The target is a MYB transcription factor from Brassica.

Target sequence: MMYAQRRKWSAEEEEALLAGICKYGPGKWSYIINDPEFRAQLSNRTNIDLKDKWRNMTIKEEAKTLVNKI

Starting minibinder: PSVMDKLKKRFKKLAKKKEKKYGKKAVRDAKLLEDDIINIAIMAYKFELADEQGGNDVEDVVLTEEVLEAGFDYIWDTVKRLFIEVLDDEVASQ

Backbone model:
Amino acid sequence: MMYAQRRKWSAEEEEALLAGICKYGPGKWSYIINDPEFRAQLSNRTNIDLKDKWRNMTIKEEAKTLVNKI
Amino acid sequence: PSVMDKLKKRFKKLAKKKEKKYGKKAVRDAKLLEDDIINIAIMAYKFELADEQGGNDVEDVVLTEEVLEAGFDYIWDTVKRLFIEVLDDEVASQ
């Protein structure tokens, strides 16, 4: 899919990503995507998709923190 | 102009552009966070560089002007995404 704008992450995909980050740490996207433990949940995602999702999750948390300051 | 000057100039243009969709009040409030948004985006780039260098401590990454220029697109993309999330949160908190 050349341009998958607004493609939603399912609960299973998000859970697998968070478990992968817990197992390997953030930044080890290839390790997470290639782990058979997460294959069923993440088979349609690339390492770039994982990195971008984590970046977006982090940005959302930072935005909440900033808005609470005002 | 420095990277910081370029980022601030682009931020002000983006904020003006977003007034139509988000309203002047939400944009004005979010603009108070300009420096915080930019600093978070620069720190995110610093972490990205540390990760690329085999997981070095972020404290060991040196952000010279040349390094910041090399990462300008990454930093600006983060600024844009963070500003939009702040605007979304401002509107939702009404």

All structures and changes in binding described here are computed predictions, not measurements.

## Trial 1: positions 81 and 89

The binder takes two substitutions, R to W at position 81 and D to W at position 89. R81 forms a salt bridge with target D52, hydrogen-bonds to N56 and touches I59, while D89 rests on target V67.

Predicted affinity falls, and the start remains the parent sequence. No reliable bound structure emerges to show which tryptophan is responsible.

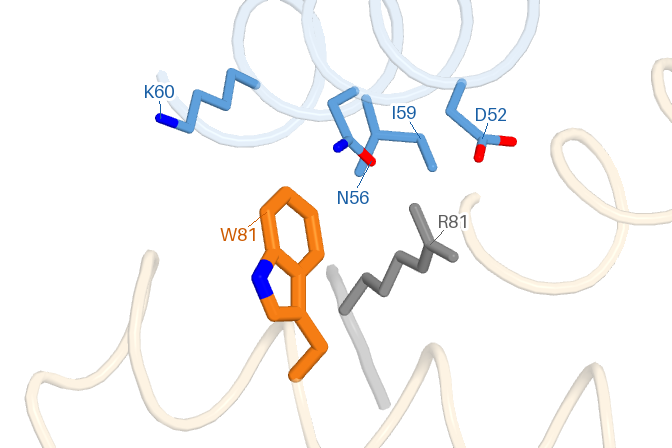
R to W at position 81 near target D52, N56, I59 and K60, with the old side chain gray, the new one orange and the target blue. In every panel, a dashed line is a polar contact in that particular model; the discussion ignores those that don't recur across predictions.

## Trial 2: position 89

D to L at position 89 replaces the aspartate lying against target V67. This is predicted to strengthen binding and is kept. Leucine reaches target A63, K64 and V67, so broader nonpolar contact probably helps in this parent sequence.

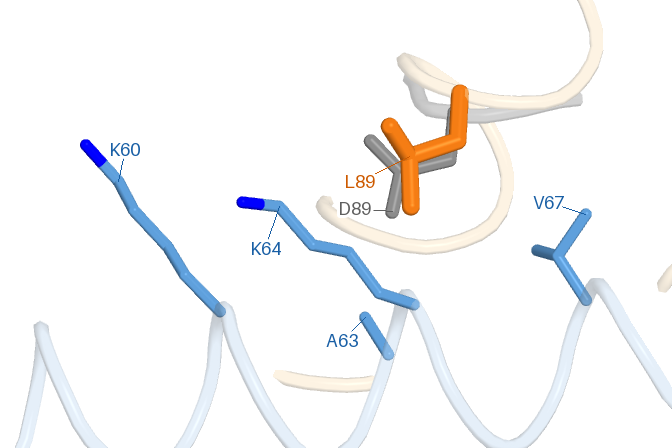
D to L at position 89, with target K60, A63, K64 and V67.

## Trial 3: positions 48 and 89

E to M at position 48 removes a salt bridge to target K51, and L to A at position 89 trims the side chain covering target A63, K64 and V67.

Predicted affinity falls sharply, and both are discarded. The complex cannot be modelled confidently, and either loss could matter.

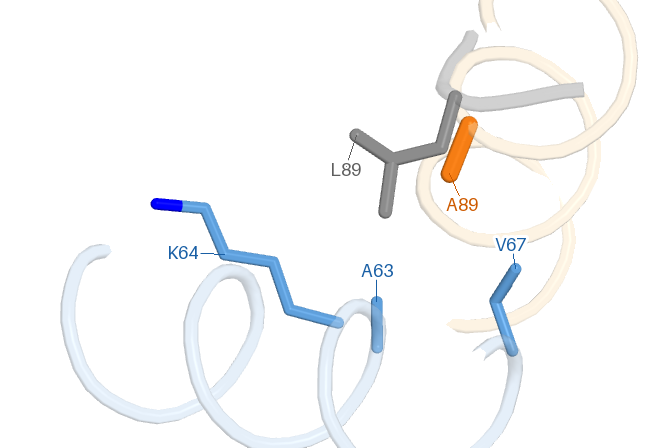
L to A at position 89, with target A63, K64 and V67.

## Trial 4: position 56

N to V at position 56 alters a binder loop residue with no lasting target contact. Predicted affinity is about the same, so asparagine stays. Valine finds no steady partner either.

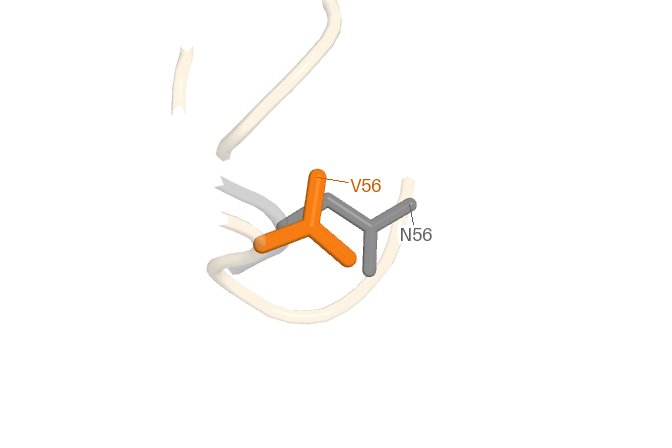
N to V at position 56, with no target residue nearby.

## Trial 5: position 81

R to S at position 81 shortens the side chain that meets target D52, N56 and I59. Predicted affinity hardly moves, and arginine stays. Serine touches only I59. Arginine's polar bonds may be offset by repulsion from the target's nearby R55.

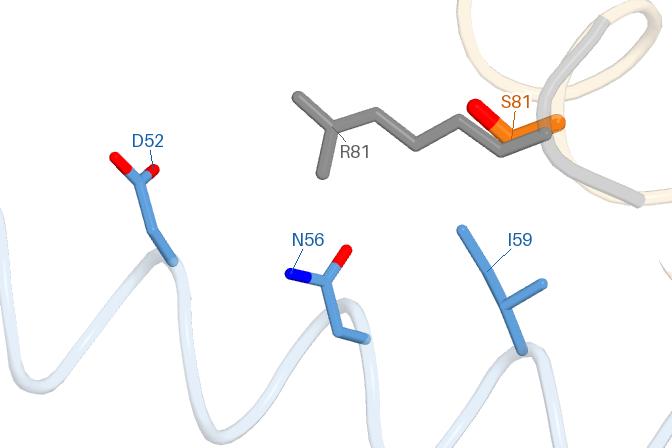
R to S at position 81, with target D52, N56 and I59.

## Trial 6: position 90

E to I at position 90 replaces a glutamate that only grazes target V67 and I70. Predicted affinity rises, and the substitution joins the parent sequence. Isoleucine settles against both residues, whose hydrophobic side chains probably suit it better than a charged one.

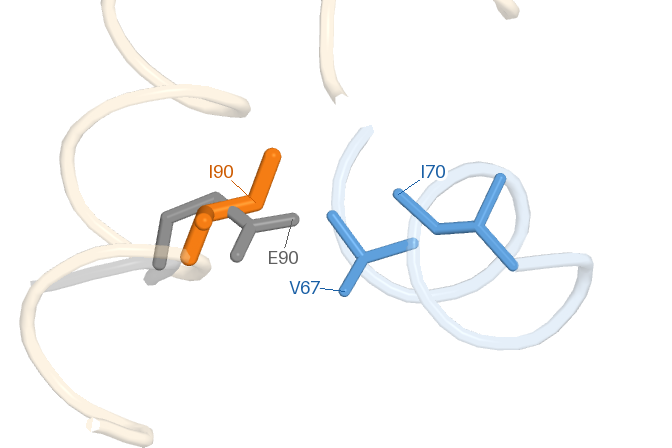
E to I at position 90, with target V67 and I70.

## Trial 7: positions 44 and 47

In the binder's second helix, A to I at position 44 accompanies F to V at position 47. Neither original residue touches the target consistently.

The pair is predicted to stabilize the complex and is carried forward. I44 lies against target W54, R55 and T58, and V47 against target P26 and W54. Binder D51 also gains contact with target W29 and a salt bridge to K51. Enlarging one side chain while shrinking the other may improve the fit around W54, though their contributions cannot be separated.

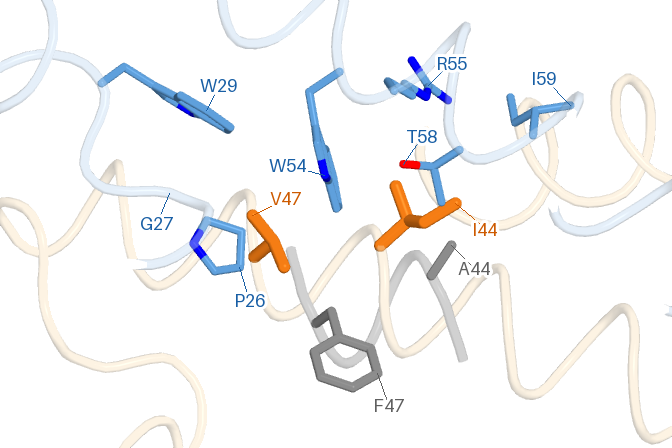
A to I at position 44 and F to V at position 47, with target residues including P26, W54, R55 and T58.

## Trial 8: position 47

V to M at position 47 lengthens the side chain touching target P26 and W54. Predicted affinity is lower, so valine stays. Methionine makes no steady contact, and binder I44 loses target W54 and R55, suggesting that a longer residue disturbs the fit of this patch.

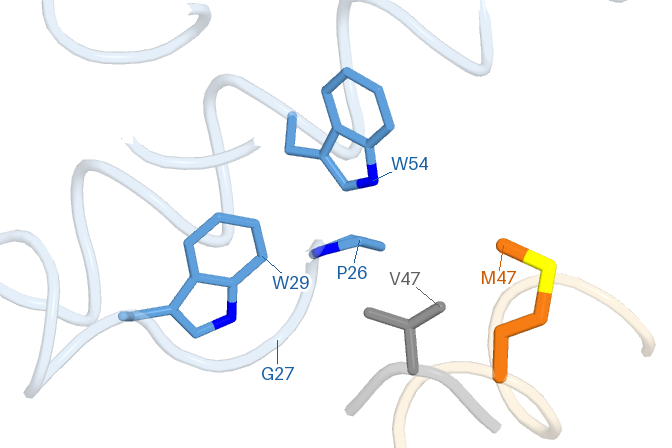
V to M at position 47, with target P26, G27, W29 and W54.

## Trial 9: position 51

D to Q at position 51 neutralizes a residue that touches target G27 and W29 and pairs with target K51. This is predicted to weaken binding and is dropped. Glutamine retains only G27, so the missing salt bridge and W29 contact are the likely cost.

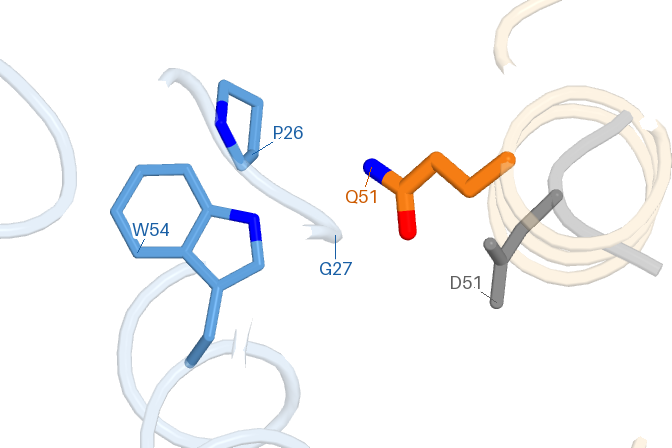
D to Q at position 51 near target P26, G27 and W54, with the old binder overlaid on the new pose.

## Trial 10: positions 74 and 89

Y to I at position 74 comes with L to I at position 89. Y74 lies against target R55 and makes a backbone hydrogen bond to it, while L89 covers target A63, K64 and V67.

Predicted affinity falls, and neither is kept. I89 preserves leucine's contacts, but I74 scarcely reaches R55, and both salt bridges to target K51 disappear. Losing the aromatic ring looks the likelier cause.

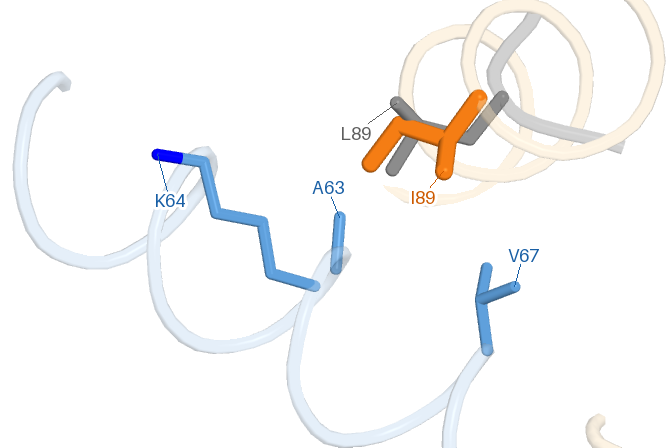
L to I at position 89, with target A63, K64 and V67.

## Trial 11: position 81

R to S at position 81 returns in the current parent sequence, where arginine contacts target N56 and I59 and sits near R55. Predicted affinity is essentially unchanged, and arginine stays. Serine only brushes I59, suggesting that arginine's contacts bring little net benefit.

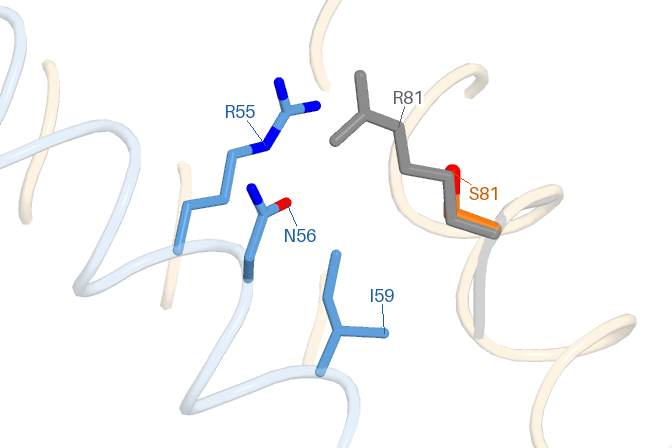
R to S at position 81, with target R55, N56 and I59.

## Trial 12: positions 82 and 85

This trial combines L to S at position 82 with E to T at position 85. L82 touches target I59, E62 and A63, and E85 touches target I59 and K60.

Predicted affinity holds level, and the parent sequence stands. S82 just grazes I59, while T85 meets A63. The thinner contacts do not explain why so little changes.

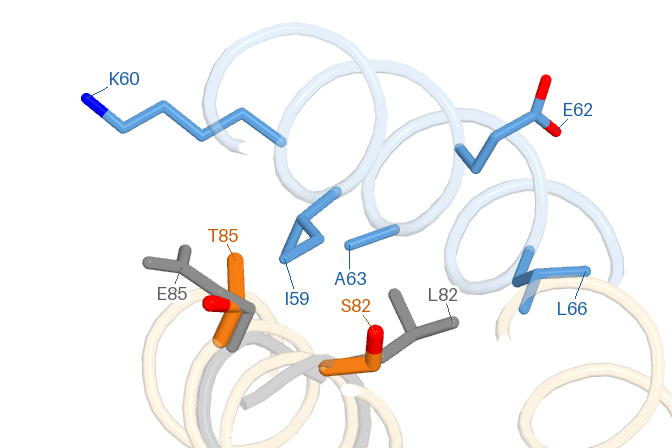
L to S at position 82 and E to T at position 85, with target I59, K60, E62, A63 and L66.

## Trial 13: position 89

L to I at position 89 now appears alone, opposite target A63, K64 and V67. Predicted affinity is similar, so leucine stays. Isoleucine keeps all three contacts, and its neutral result points to position 74 as the problem in trial 10.

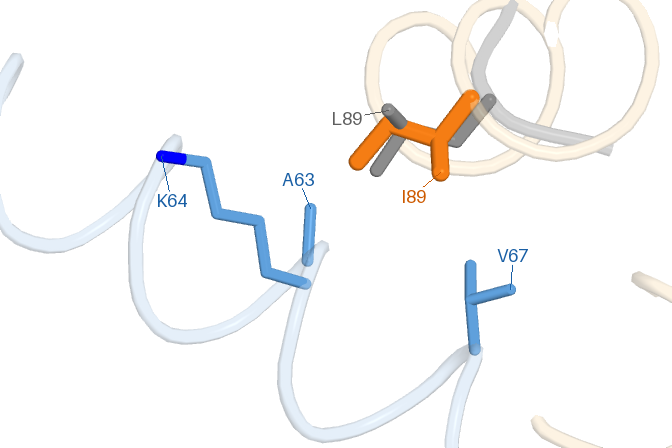
L to I at position 89, with target A63, K64 and V67.

## Trial 14: positions 40 and 77

I to R at position 40 is paired with D to Y at position 77. I40 rests on target E62 and L66, and D77 forms a salt bridge with target R55.

The pair is predicted to destabilize the complex and is discarded. R40 gains a salt bridge to E62 but leaves L66 and approaches the target's positive K69. Y77 touches R55 without balancing its charge. Either substitution could be responsible.

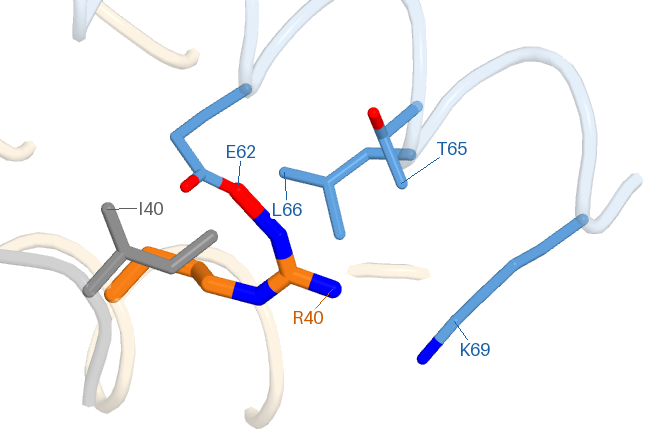
I to R at position 40, with target E62, T65, L66 and K69.

## Trial 15: positions 56 and 89

N to V at position 56 accompanies L to D at position 89. Binder N56 skims target K28, while L89 contacts target A63, K64 and V67.

Predicted affinity is higher, and both enter the parent sequence. V56 still only skims K28, and D89 touches just V67, so the contacts do not explain the gain. Valine was neutral in trial 4 and leucine beat aspartate in trial 2, so these effects may depend on the substitutions adopted since.

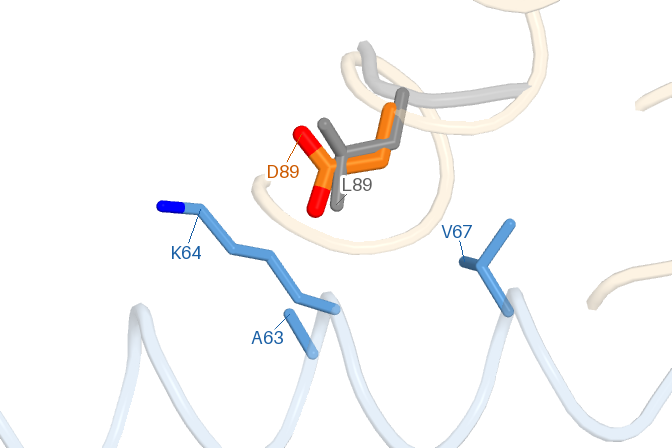
L to D at position 89, with target A63, K64 and V67.

## Trial 16: position 57

D to N at position 57 removes the charge from a loop residue salt-bridged to target K28. Predicted affinity barely shifts, and aspartate stays. Asparagine hydrogen-bonds to the same lysine, which may compensate.

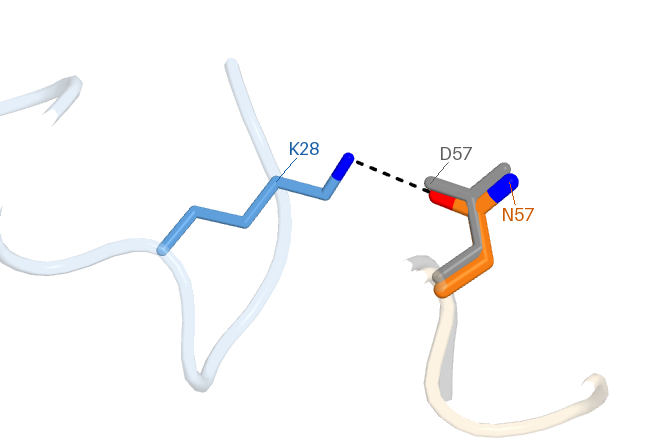
D to N at position 57, with target K28.

## Trial 17: positions 62 and 82

V to E at position 62 alters a binder loop residue with no steady target partner, and L to V at position 82 shortens the side chain on target I59, E62 and A63.

Predicted affinity stays about the same, and neither is adopted. The new glutamate makes no lasting contact and V82 keeps only I59, again suggesting that position 82 tolerates smaller residues.

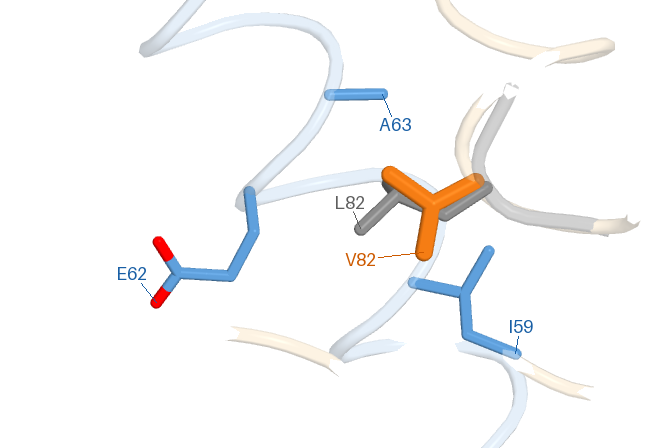
L to V at position 82, with target I59, E62 and A63.

## Trial 18: positions 51 and 58

D to L at position 51 comes with V to Y at position 58. D51 contacts target G27, W29 and K51, while V58 brushes target P26.

The combination is predicted to weaken binding and is dropped. L51 touches P26 and G27, Y58 has no steady contact, and binder D57 loses its salt bridge to target K28. As in trial 9, losing aspartate's pairing with K51 may contribute, though the tyrosine could too.

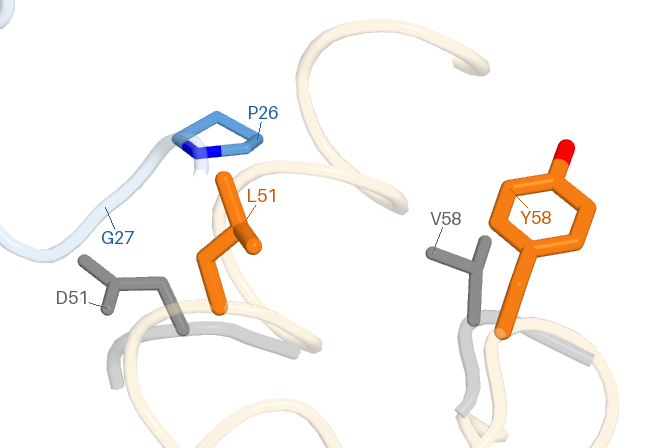
D to L at position 51 and V to Y at position 58 near target P26 and G27, with the old binder overlaid on the new pose.

## Trial 19: positions 48 and 82

E to G at position 48 removes a salt bridge to target K51, and L to R at position 82 puts a charge where leucine meets target I59, E62 and A63.

Predicted affinity is far lower, and neither is kept. There is no dependable bound model, but the lost salt bridge, a helix loosened by glycine or a crowded arginine could each contribute.

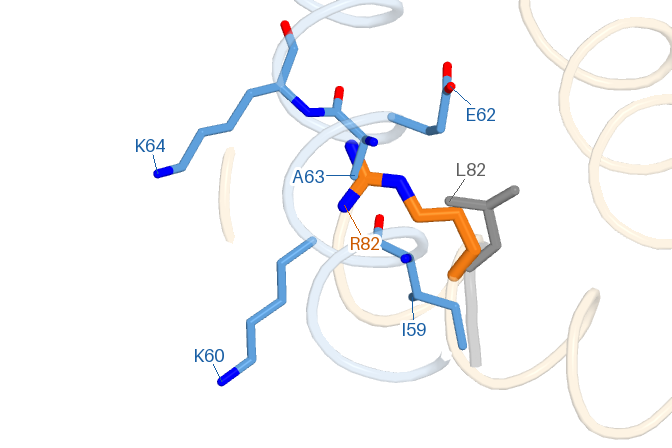
L to R at position 82, overlaid on the parent's pose near target I59, K60, E62, A63 and K64.

## The best design and what the target favors

Best design: PSVMDKLKKRFKKLAKKKEKKYGKKAVRDAKLLEDDIINIAIMIYKVELADEQGGVDVEDVVLTEEVLEAGFDYIWDTVKRLFIEVLDDIVASQ

Its predicted affinity is far higher than the start's, and its interface is modelled confidently. It carries A to I at position 44, F to V at position 47, N to V at position 56 and E to I at position 90. Position 89 is back to aspartate.

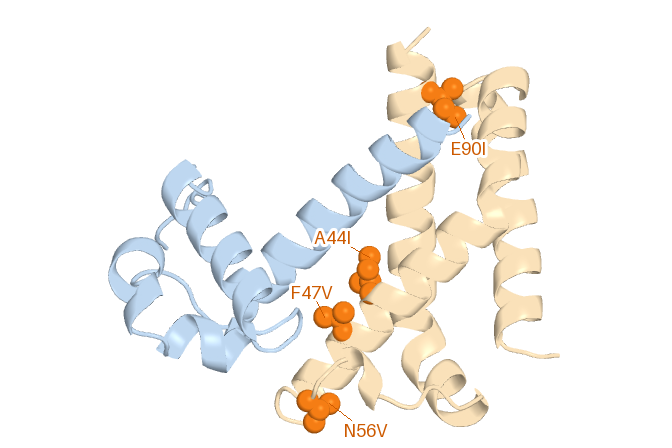
The final complex, with the target pale blue, the binder pale orange and side chains that differ from the start as orange spheres.

The predictions favor branched hydrophobic residues at two patches: binder I44 and V47 around target W54, and binder I90 against target V67 and I70. They also favor acidic residues facing target K51, namely D51 and probably E48, which is replaced in both of the largest predicted losses. Paired substitutions suggest keeping the binder's aromatic Y74 and acidic D77 beside target R55, and its hydrophobic I40 on target L66.

Binder positions 57, 81, 82 and 85 tolerate some smaller or neutral residues, and the preference at 89 appears to depend on context. The predictions argue against a long side chain at 47, against removing the acids facing K51 and, less certainly, against tryptophan at 81 and 89 or arginine at 40 and 82.